Redesigning an antibody against a bacterial synthase

The target is a bacterial protein annotated as an isopropylmalate/homocitrate/citramalate synthase, possibly just one domain of it. The site spans helices, strands and loops, mixing charged side chains with aromatic and aliphatic ones. The binder is an antibody Fv, numbered sequentially along each chain rather than by an antibody convention. All structures and binding outcomes here are computer predictions, not measurements.

Target sequence: MKGVEIVKAYYNSFNQKDWQGMLDLLDENIRHESNQGDVRVGKEKFTAFLQKMDESYEETLTDMVFLAEETGTRVAVEFVVNGIYKKGEEGLPEAHGQTYVLPAGAFLEVKDGKITRVTTYYNLTLWIELVSK

Starting design: VH: EVQLVESGGGLVQPGGSLRLSCAASGFTSGSPKMHWVRQAPGKGLEWVASIDPNLGITSYADSVKGRFTISADTSKNTAYLQMNSLRAEDTAVYYCARDRRVYIDRNNGWITVGIHYWGQGTLVTVSS VL: DIQMTQSPSSLSASVGDRVTITCRASQSVISYLAWYQQKPGKAPKLLIYSASSLESGVPSRFSGSRSGTDFTLTISSLQPEDFATYYCQQYLKTPLTFGQGTKVEIK

This is the structural model for those sequences.
């Protein structure tokens, strides 16, 4: 299966809230990176992240554009996040069920039919503005 | 417990120089920016300078550009303010200060939530 | 540069009064706005960060709010230990800027 097809399946599972479908596409030692933060390694940490995000946010991705280099091992995705902010955390604005529409992107690496890296970027300052109303 | 201790203040004539030091202890996470903030007698707070000790990026208030230099020695967890060409209007209590940072699961990393840590200040008097 | 205009410059109030201090930014600082309390001869103390988040150990009678570029610090029931000077400060970008301060005197 080409890398783009795997990445499309991954984000389709996300939009269906099929967390197990997402995890099944990941390498056991998946590297998870976001927004200049630290790296999480392994499915256990990725699962914990998904659980926390599901508790705090309800997000659906739209306007997805998938790009890949010639070998299909490196994939980039542009998308729009449509979200509901359900539960806050220290350092962020208080959650009141605010909705937001946020441009974002990701870079992924695919090897042997599994995603080995997911790096997600978005403008955190913009998100804070959108949920601070 | 986090502590910031300033030193190097004193009396100096106009046109003179002083070097302030700020020793920090008790930090357990992150590498927050260091700041100097001053307060003239009976006046409000004025930011003077900042340094990101990891990137070496510095910034200065217009009132001190070209005269003051902030630096840091990360091995000693110490920041410095070299003050040259001092003027009477530089007379103030000089506070050393540091950002507080909080870990954010959404960002998988740290963000700044303001200046939380302050020293008790060191007085600089510029007078003939 | 972002200018912070704070008002009033001083006020007198009785114990138990509701006190409101305002701060206006010359351009958007989003929610990167802090409030400090300073007592004579002491370093400033952080009260509020991110415009409305109460710093640990600060009494719940203190609160902060934002409306666009206007920020408000409220003390719901003034106590004798609250006489001090209060400063707002934006920390979105350098130069970091403080309001001019508001001196609160207990009548």
């Amino acid at each position: 299966m080409k890398g783009v097809e795997i990445v499309k399946a991954y984000y389709n599972s996300f939009n269906q809230k099929d967390w197990q479908g997402m995890l099944d596409l990941l390498d056991e030692n998946i590297r998870h990176e976001s927004n200049q933060g630290d790296v999480r390694v392994g499915k256990e940490k990725f699962t914990a992240f998904l659980q926390k995000m599901d508790e705090s946010y309800e997000e659906t991705l739209t306007d997805m554009v998938f790009l890949a280099e010639e070998t299909g091992t490196r994939v980039a995705v542009e998308f729009v996040v449509n979200g509901i902010y359900k539960k806050g955390e220290e350092g962020l604005p208080e959650a009141h069920g605010q909705t937001y529409v946020l441009p974002a992107g990701a870079f992924l690496e695919v090897k042997d039919g599994k995603i080995t890296r997911v790096t997600t970027y978005y403008n955190l300052t913009l998100w804070i503005e959108l949920v601070s109303k | 417990e986090v502590q910031l201790v300033e030193s190097g203040g004193g009396l100096v004539q106009p046109g003179g120089s002083l070097r302030l030091s700020c020793a920090a202890s008790g930090f357990t996470s992150g590498s927050p920016k260091m700041h100097w903030v001053r307060q003239a007698p009976g006046k409000g707070l004025e930011w003077v300078a900042s340094i990101d000790p990891n990137l070496g990026i510095t910034s200065y208030a217009d009132s001190v550009k070209g005269r003051f230099t902030i630096s840091a020695d990360t091995s000693k967890n110490t920041a410095y303010l070299q003050m040259n060409s001092l003027r009477a209007e530089d007379t103030a209590v000089y506070y050393c200060a540091r950002d507080r940072r909080v870990y954010i699961d959404r960002n998988n990393g740290w963000i700044t939530v303001g200046i939380h840590y302050w020293g008790q200040g060191t007085l600089v008097t510029v007078s003939s | 540069d972002i200018q912070m205009t704070q008002s009033p410059s001083s006020l007198s109030a009785s114990v138990g009064d509701r006190v409101t201090i305002t701060c206006r930014a010359s351009q958007s600082v989003i929610s990167y706005l802090a409030w400090y309390q300073q007592k004579p001869g002491k370093a400033p103390k952080l009260l509020i960060y991110s415009a409305s988040s109460l710093e640990s150990g600060v009494p719940s009678r203190f609160s902060g709010s934002r409306s666009g570029t206007d920020f408000t610090l409220t003390i719901s029931s003034l106590q004798p230990e609250d006489f001090a000077t209060y400063y707002c400060q934006q920390y979105l970008k350098t130069p970091l800027t403080f309001g001019q301060g508001t001196k609160v005197e207990i009548k």

The starting design engages mainly through heavy-chain CDR-H3, which touches the target loop at E89 to L92, aromatic residues including Y57 and W127, and the region from S34 to R40. Light-chain CDR-L1 lies against target I128, E129 and S132. Each variant is compared with the template, the best design so far.

Heavy-chain R106Y is predicted to impair binding. The CDR-H3 arginine lies against target Y57, Y122 and W127 and forms a salt bridge with E59. Tyrosine cannot supply that charge, and the variant has no reliable pose.

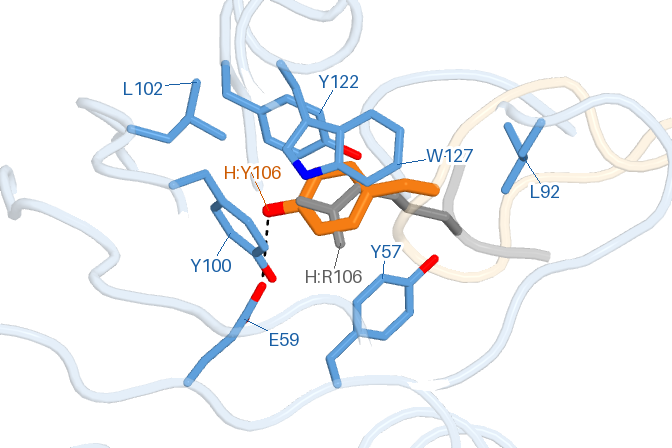
Heavy-chain R106Y near target Y57, E59 and W127, with the old side chain gray, the new one orange and target residues blue. Each close-up shows one of several predicted models, with close polar atoms joined by dashes; some don't hold up in repeat predictions, and the text doesn't count them.

Heavy-chain I111M is predicted to destabilize the complex. The CDR-H3 isoleucine rests on target G91. A longer, unbranched methionine may suit that spot less well, but its contacts cannot be placed with confidence.

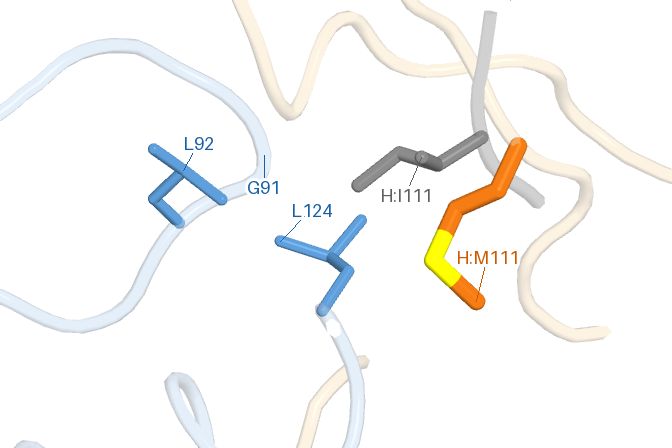
Heavy-chain I111M, laid onto the template's pose, near target G91, L92 and L124.

With heavy-chain I111L, predicted binding is about unchanged. Leucine touches target I128 instead of G91, while heavy-chain I104 loses its packing on target E89. The gain and losses may cancel, and the template stays.

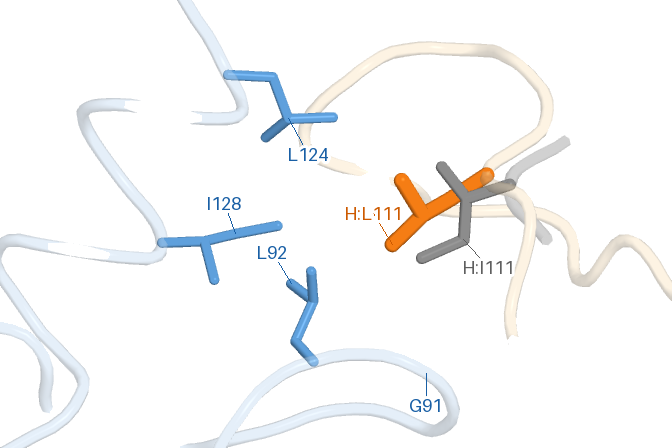
Heavy-chain I111L near target G91, L92 and I128.

Heavy-chain V102I is predicted to impair binding. Valine sits against target E90, and isoleucine adds just one carbon. Room may be limited beside this loop, though no dependable pose shows a clash.

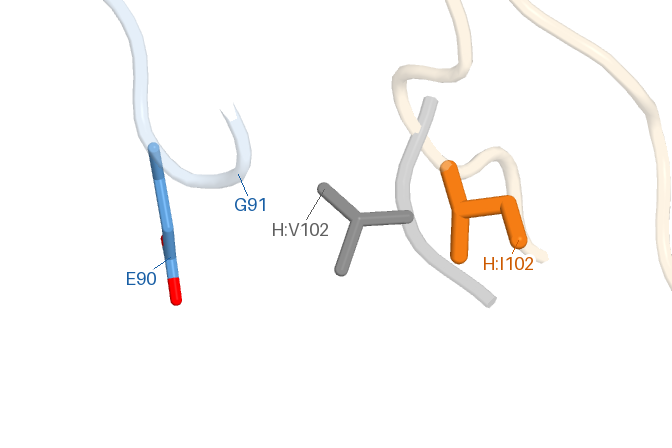
Heavy-chain V102I beside target E90 and G91.

Together, heavy-chain V102R and light-chain Y32R are predicted to destabilize the complex. They remove the valine on target E90 and the tyrosine on target I128. An arginine near E90 looks attractive on charge alone, yet no convincing pose emerges, and neither replacement can be blamed separately.

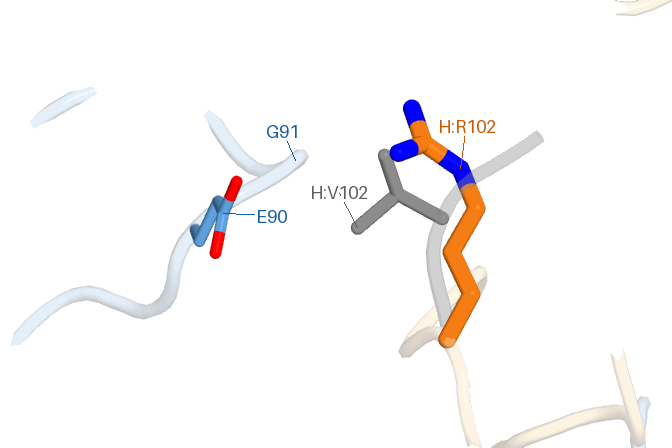
Heavy-chain V102R beside target E90 and G91.

For heavy-chain R106F, the prediction is impaired binding. Phenylalanine could in principle pack among the target's aromatic rings, but offers E59 neither a charge nor a hydrogen bond. Its placement is uncertain.

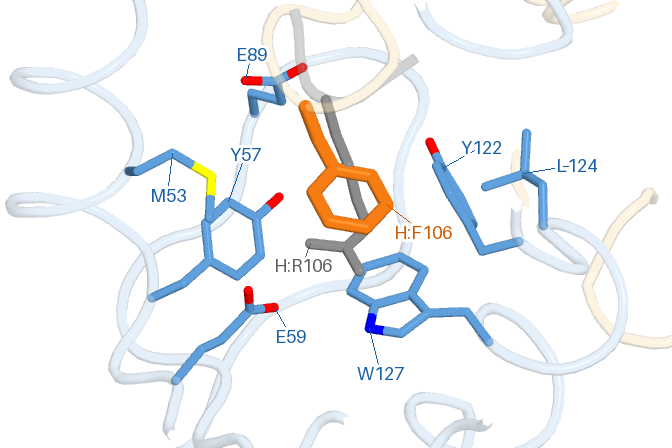
Heavy-chain R106F near target Y57, E59, Y122 and W127.

Heavy-chain I104L is predicted to destabilize the complex. Isoleucine fits against target E89, G91 and L92. Leucine has the same size but branches farther out, so shape probably matters, although the variant's pose is unresolved.

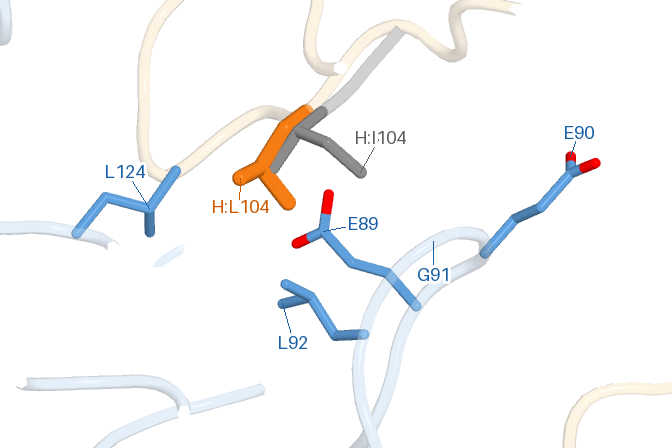
Heavy-chain I104L near target E89, G91 and L92.

Light-chain S50A makes little difference to predicted binding. This CDR-L2 serine only grazes target G91, and alanine has no lasting contact. Elsewhere, heavy-chain D105 gains a salt bridge with target R40, and heavy-chain N108 a hydrogen bond to the target H32 backbone, without net benefit. Serine stays.

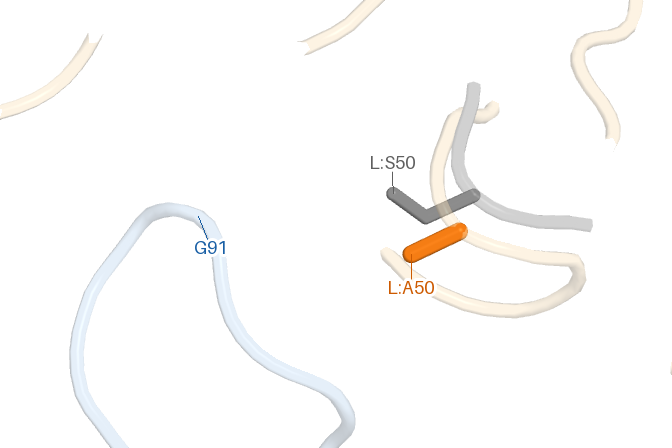
Light-chain S50A near target G91.

Heavy-chain R106K is predicted to impair binding. Lysine keeps the positive charge but yields no trustworthy pose. Charge alone seems insufficient: arginine's reach and flat guanidinium group may let it meet target E59 while lying against aromatic rings.

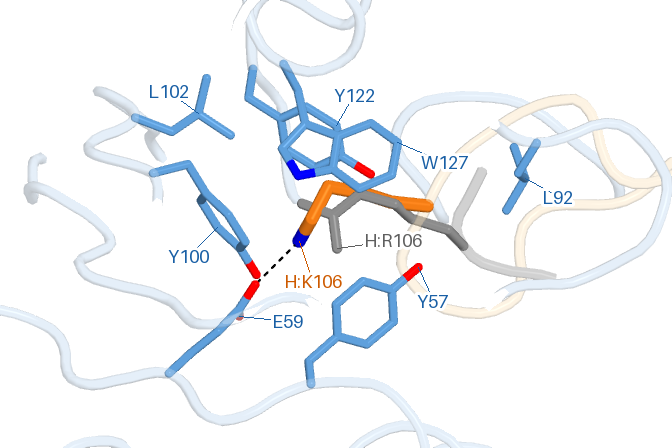
Heavy-chain R106K near target Y57, E59, Y122 and W127.

Heavy-chain N107A is predicted to stabilize the complex. The asparagine's contact was a hydrogen bond from its backbone to target S34, which needs no amide side chain. Alanine instead nestles against target Q36 and bonds to it backbone to backbone. Heavy-chain D105 also gains a salt bridge with target R40, and heavy-chain N108 packs on target S34. The smaller residue may let the loop settle better, and this variant becomes the template.

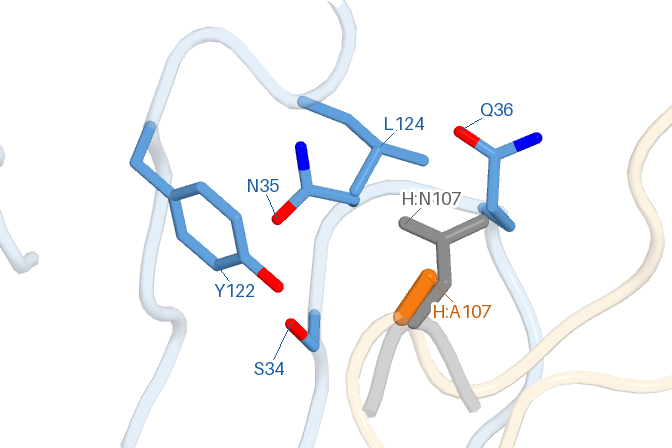
Heavy-chain N107A near target S34, N35 and Q36.

Combining heavy-chain R100L and G109Q is predicted to impair binding severely. Leucine gives up the salt bridge to target E90, while glutamine adds bulk where glycine just brushed target Q36 and D38. Lost charge pairing, crowding or reduced loop flexibility could each contribute, but no credible pose remains and the effects cannot be separated.

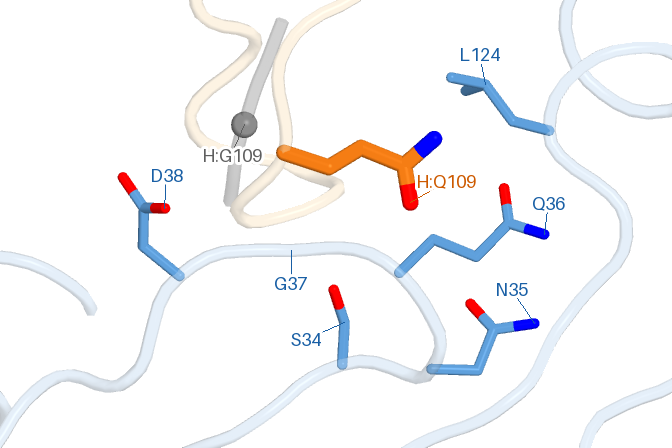
Heavy-chain G109Q near target Q36, G37 and D38.

Heavy-chain R106Y, now on the template containing A107, is predicted to destabilize the complex. This time a pose is available: tyrosine packs against target M53, Y57, E59 and W127 and hydrogen-bonds to E59 and W127. However, the E59 salt bridge and the backbone bond to target E89 disappear, as does heavy-chain N108's packing on target S34. Broader contact apparently does not make up for losing arginine.

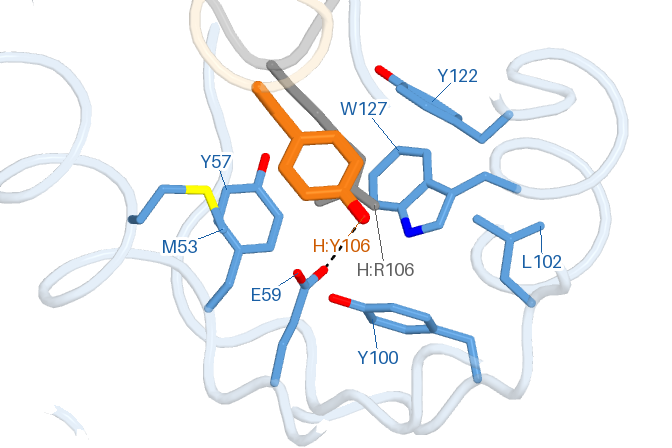
Heavy-chain R106Y near target M53, Y57, E59 and W127.

Heavy-chain N108L is predicted to improve binding. Asparagine hydrogen-bonded to target R40 and the D38 backbone. Leucine gives up those side-chain bonds but keeps the backbone-to-backbone link with D38, adds one from its backbone to target S34, and packs against target H32, E33, S34, R40 and F49. Despite its polar residues, this patch seems to offer ring faces and side-chain carbons that suit leucine. Heavy-chain Y103 also gains a hydrogen bond to target R40, and heavy-chain I111 packs on target G91. The template takes on L108.

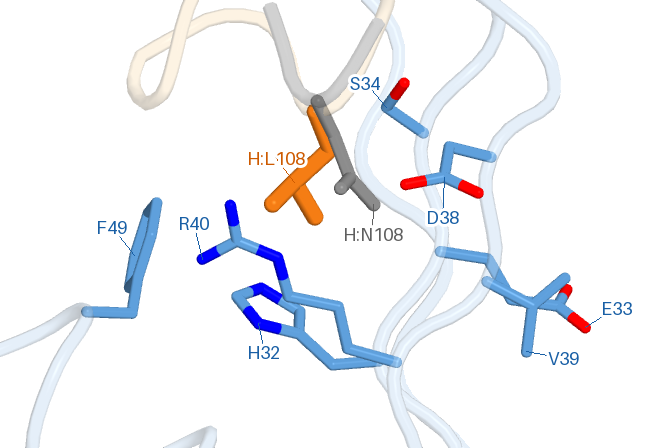
Heavy-chain N108L near target H32, S34, R40 and F49.

Heavy-chain I104R is predicted to destabilize the complex greatly. Isoleucine rests on target G91 and L92, and arginine leaves no reliable pose despite the acidic residues nearby. As with leucine, a poor fit is plausible, perhaps compounded by burying a charge.

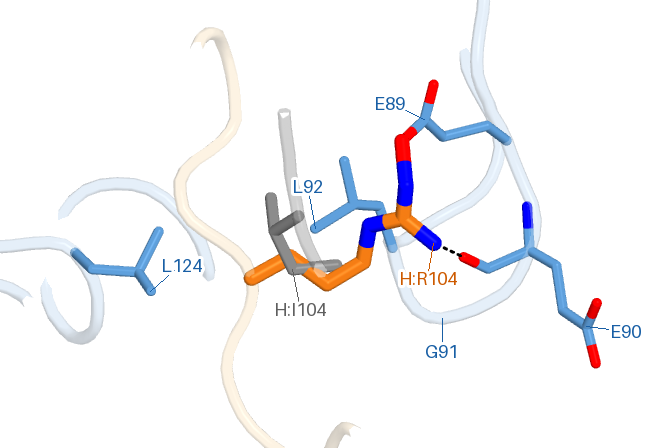
Heavy-chain I104R near target E89, E90, G91 and L92.

The pair heavy-chain D105E and light-chain S31I is predicted to improve binding. Aspartate formed salt bridges with target R40 and K52, but its backbone bond to target E89 came with like charges close together. The longer glutamate keeps the R40 bridge, packs on target F49 and K52, and loses the K52 bridge and both E89 interactions. Light-chain S31 only skimmed target S132, whereas isoleucine meets the nonpolar target I128. Heavy-chain A107 also regains packing on target Q36. Added packing or reduced repulsion could explain the gain, which cannot be assigned to either replacement alone. Both enter the template.

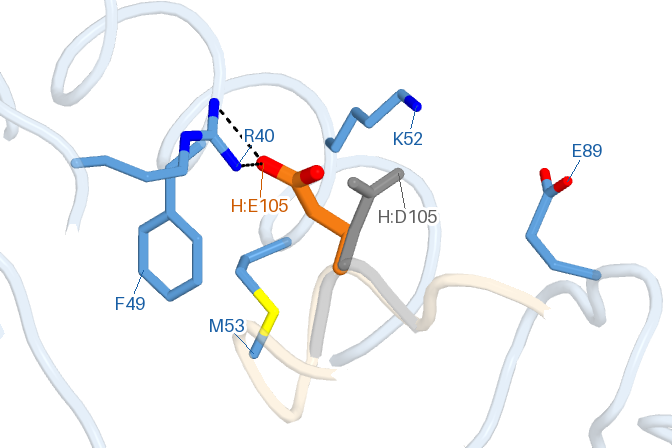
Heavy-chain D105E near target R40, F49, K52 and E89.

Heavy-chain I111T leaves predicted binding essentially level. The smaller threonine only brushes target G91, while light-chain R66 gains a hydrogen bond to the target S132 backbone. Close packing here seems dispensable, but the template keeps isoleucine.

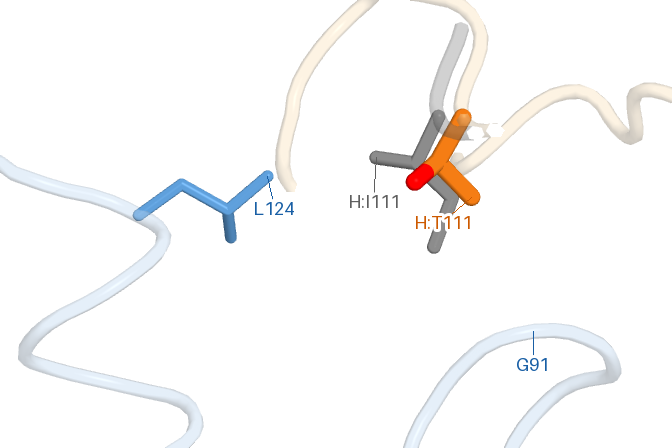
Heavy-chain I111T near target G91 and L124.

The best design carries heavy-chain D105E, N107A and N108L with light-chain S31I. It is predicted to bind far better than the starting design, and its modelled interface is moderately confident.

Final design: VH: EVQLVESGGGLVQPGGSLRLSCAASGFTSGSPKMHWVRQAPGKGLEWVASIDPNLGITSYADSVKGRFTISADTSKNTAYLQMNSLRAEDTAVYYCARDRRVYIERALGWITVGIHYWGQGTLVTVSS VL: DIQMTQSPSSLSASVGDRVTITCRASQSVIIYLAWYQQKPGKAPKLLIYSASSLESGVPSRFSGSRSGTDFTLTISSLQPEDFATYYCQQYLKTPLTFGQGTKVEIK

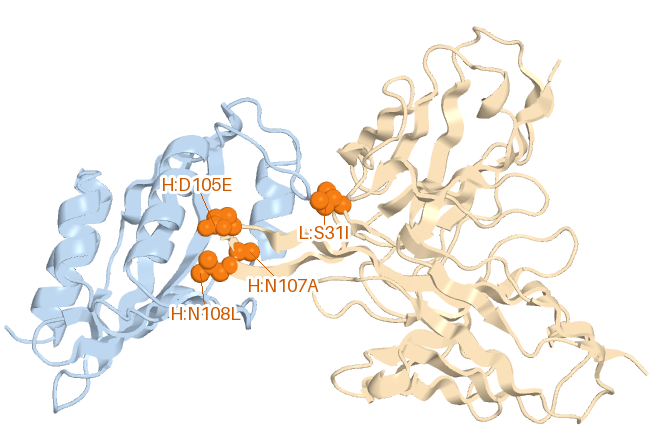
The final complex, with the target pale blue, the binder pale orange and side chains that differ from the start as orange spheres.

The predictions favor an interface carried by heavy-chain CDR-H3. They favor arginine at heavy-chain 106, pairing with target E59 beside Y57 and W127, a small alanine at 107 against target Q36, and leucine at 108 against target H32 and F49. Along the target's E90 to L92 loop, they favor keeping heavy-chain V102 and I104. Heavy-chain 111 accepts isoleucine, leucine or threonine. Heavy-chain E105, bridging to target R40, and light-chain I31, covering target I128, are supported as a pair. Light-chain I30 and Y32 add contact around target T125, and heavy-chain R100 bridges to target E90, though none is tested alone.

The predictions argue against aromatic residues or lysine at heavy-chain 106, larger side chains at 102, leucine or arginine at 104, methionine at 111, and the heavy-chain R100L and G109Q combination. On this acidic loop, they favor a close fit over simply adding positive charge.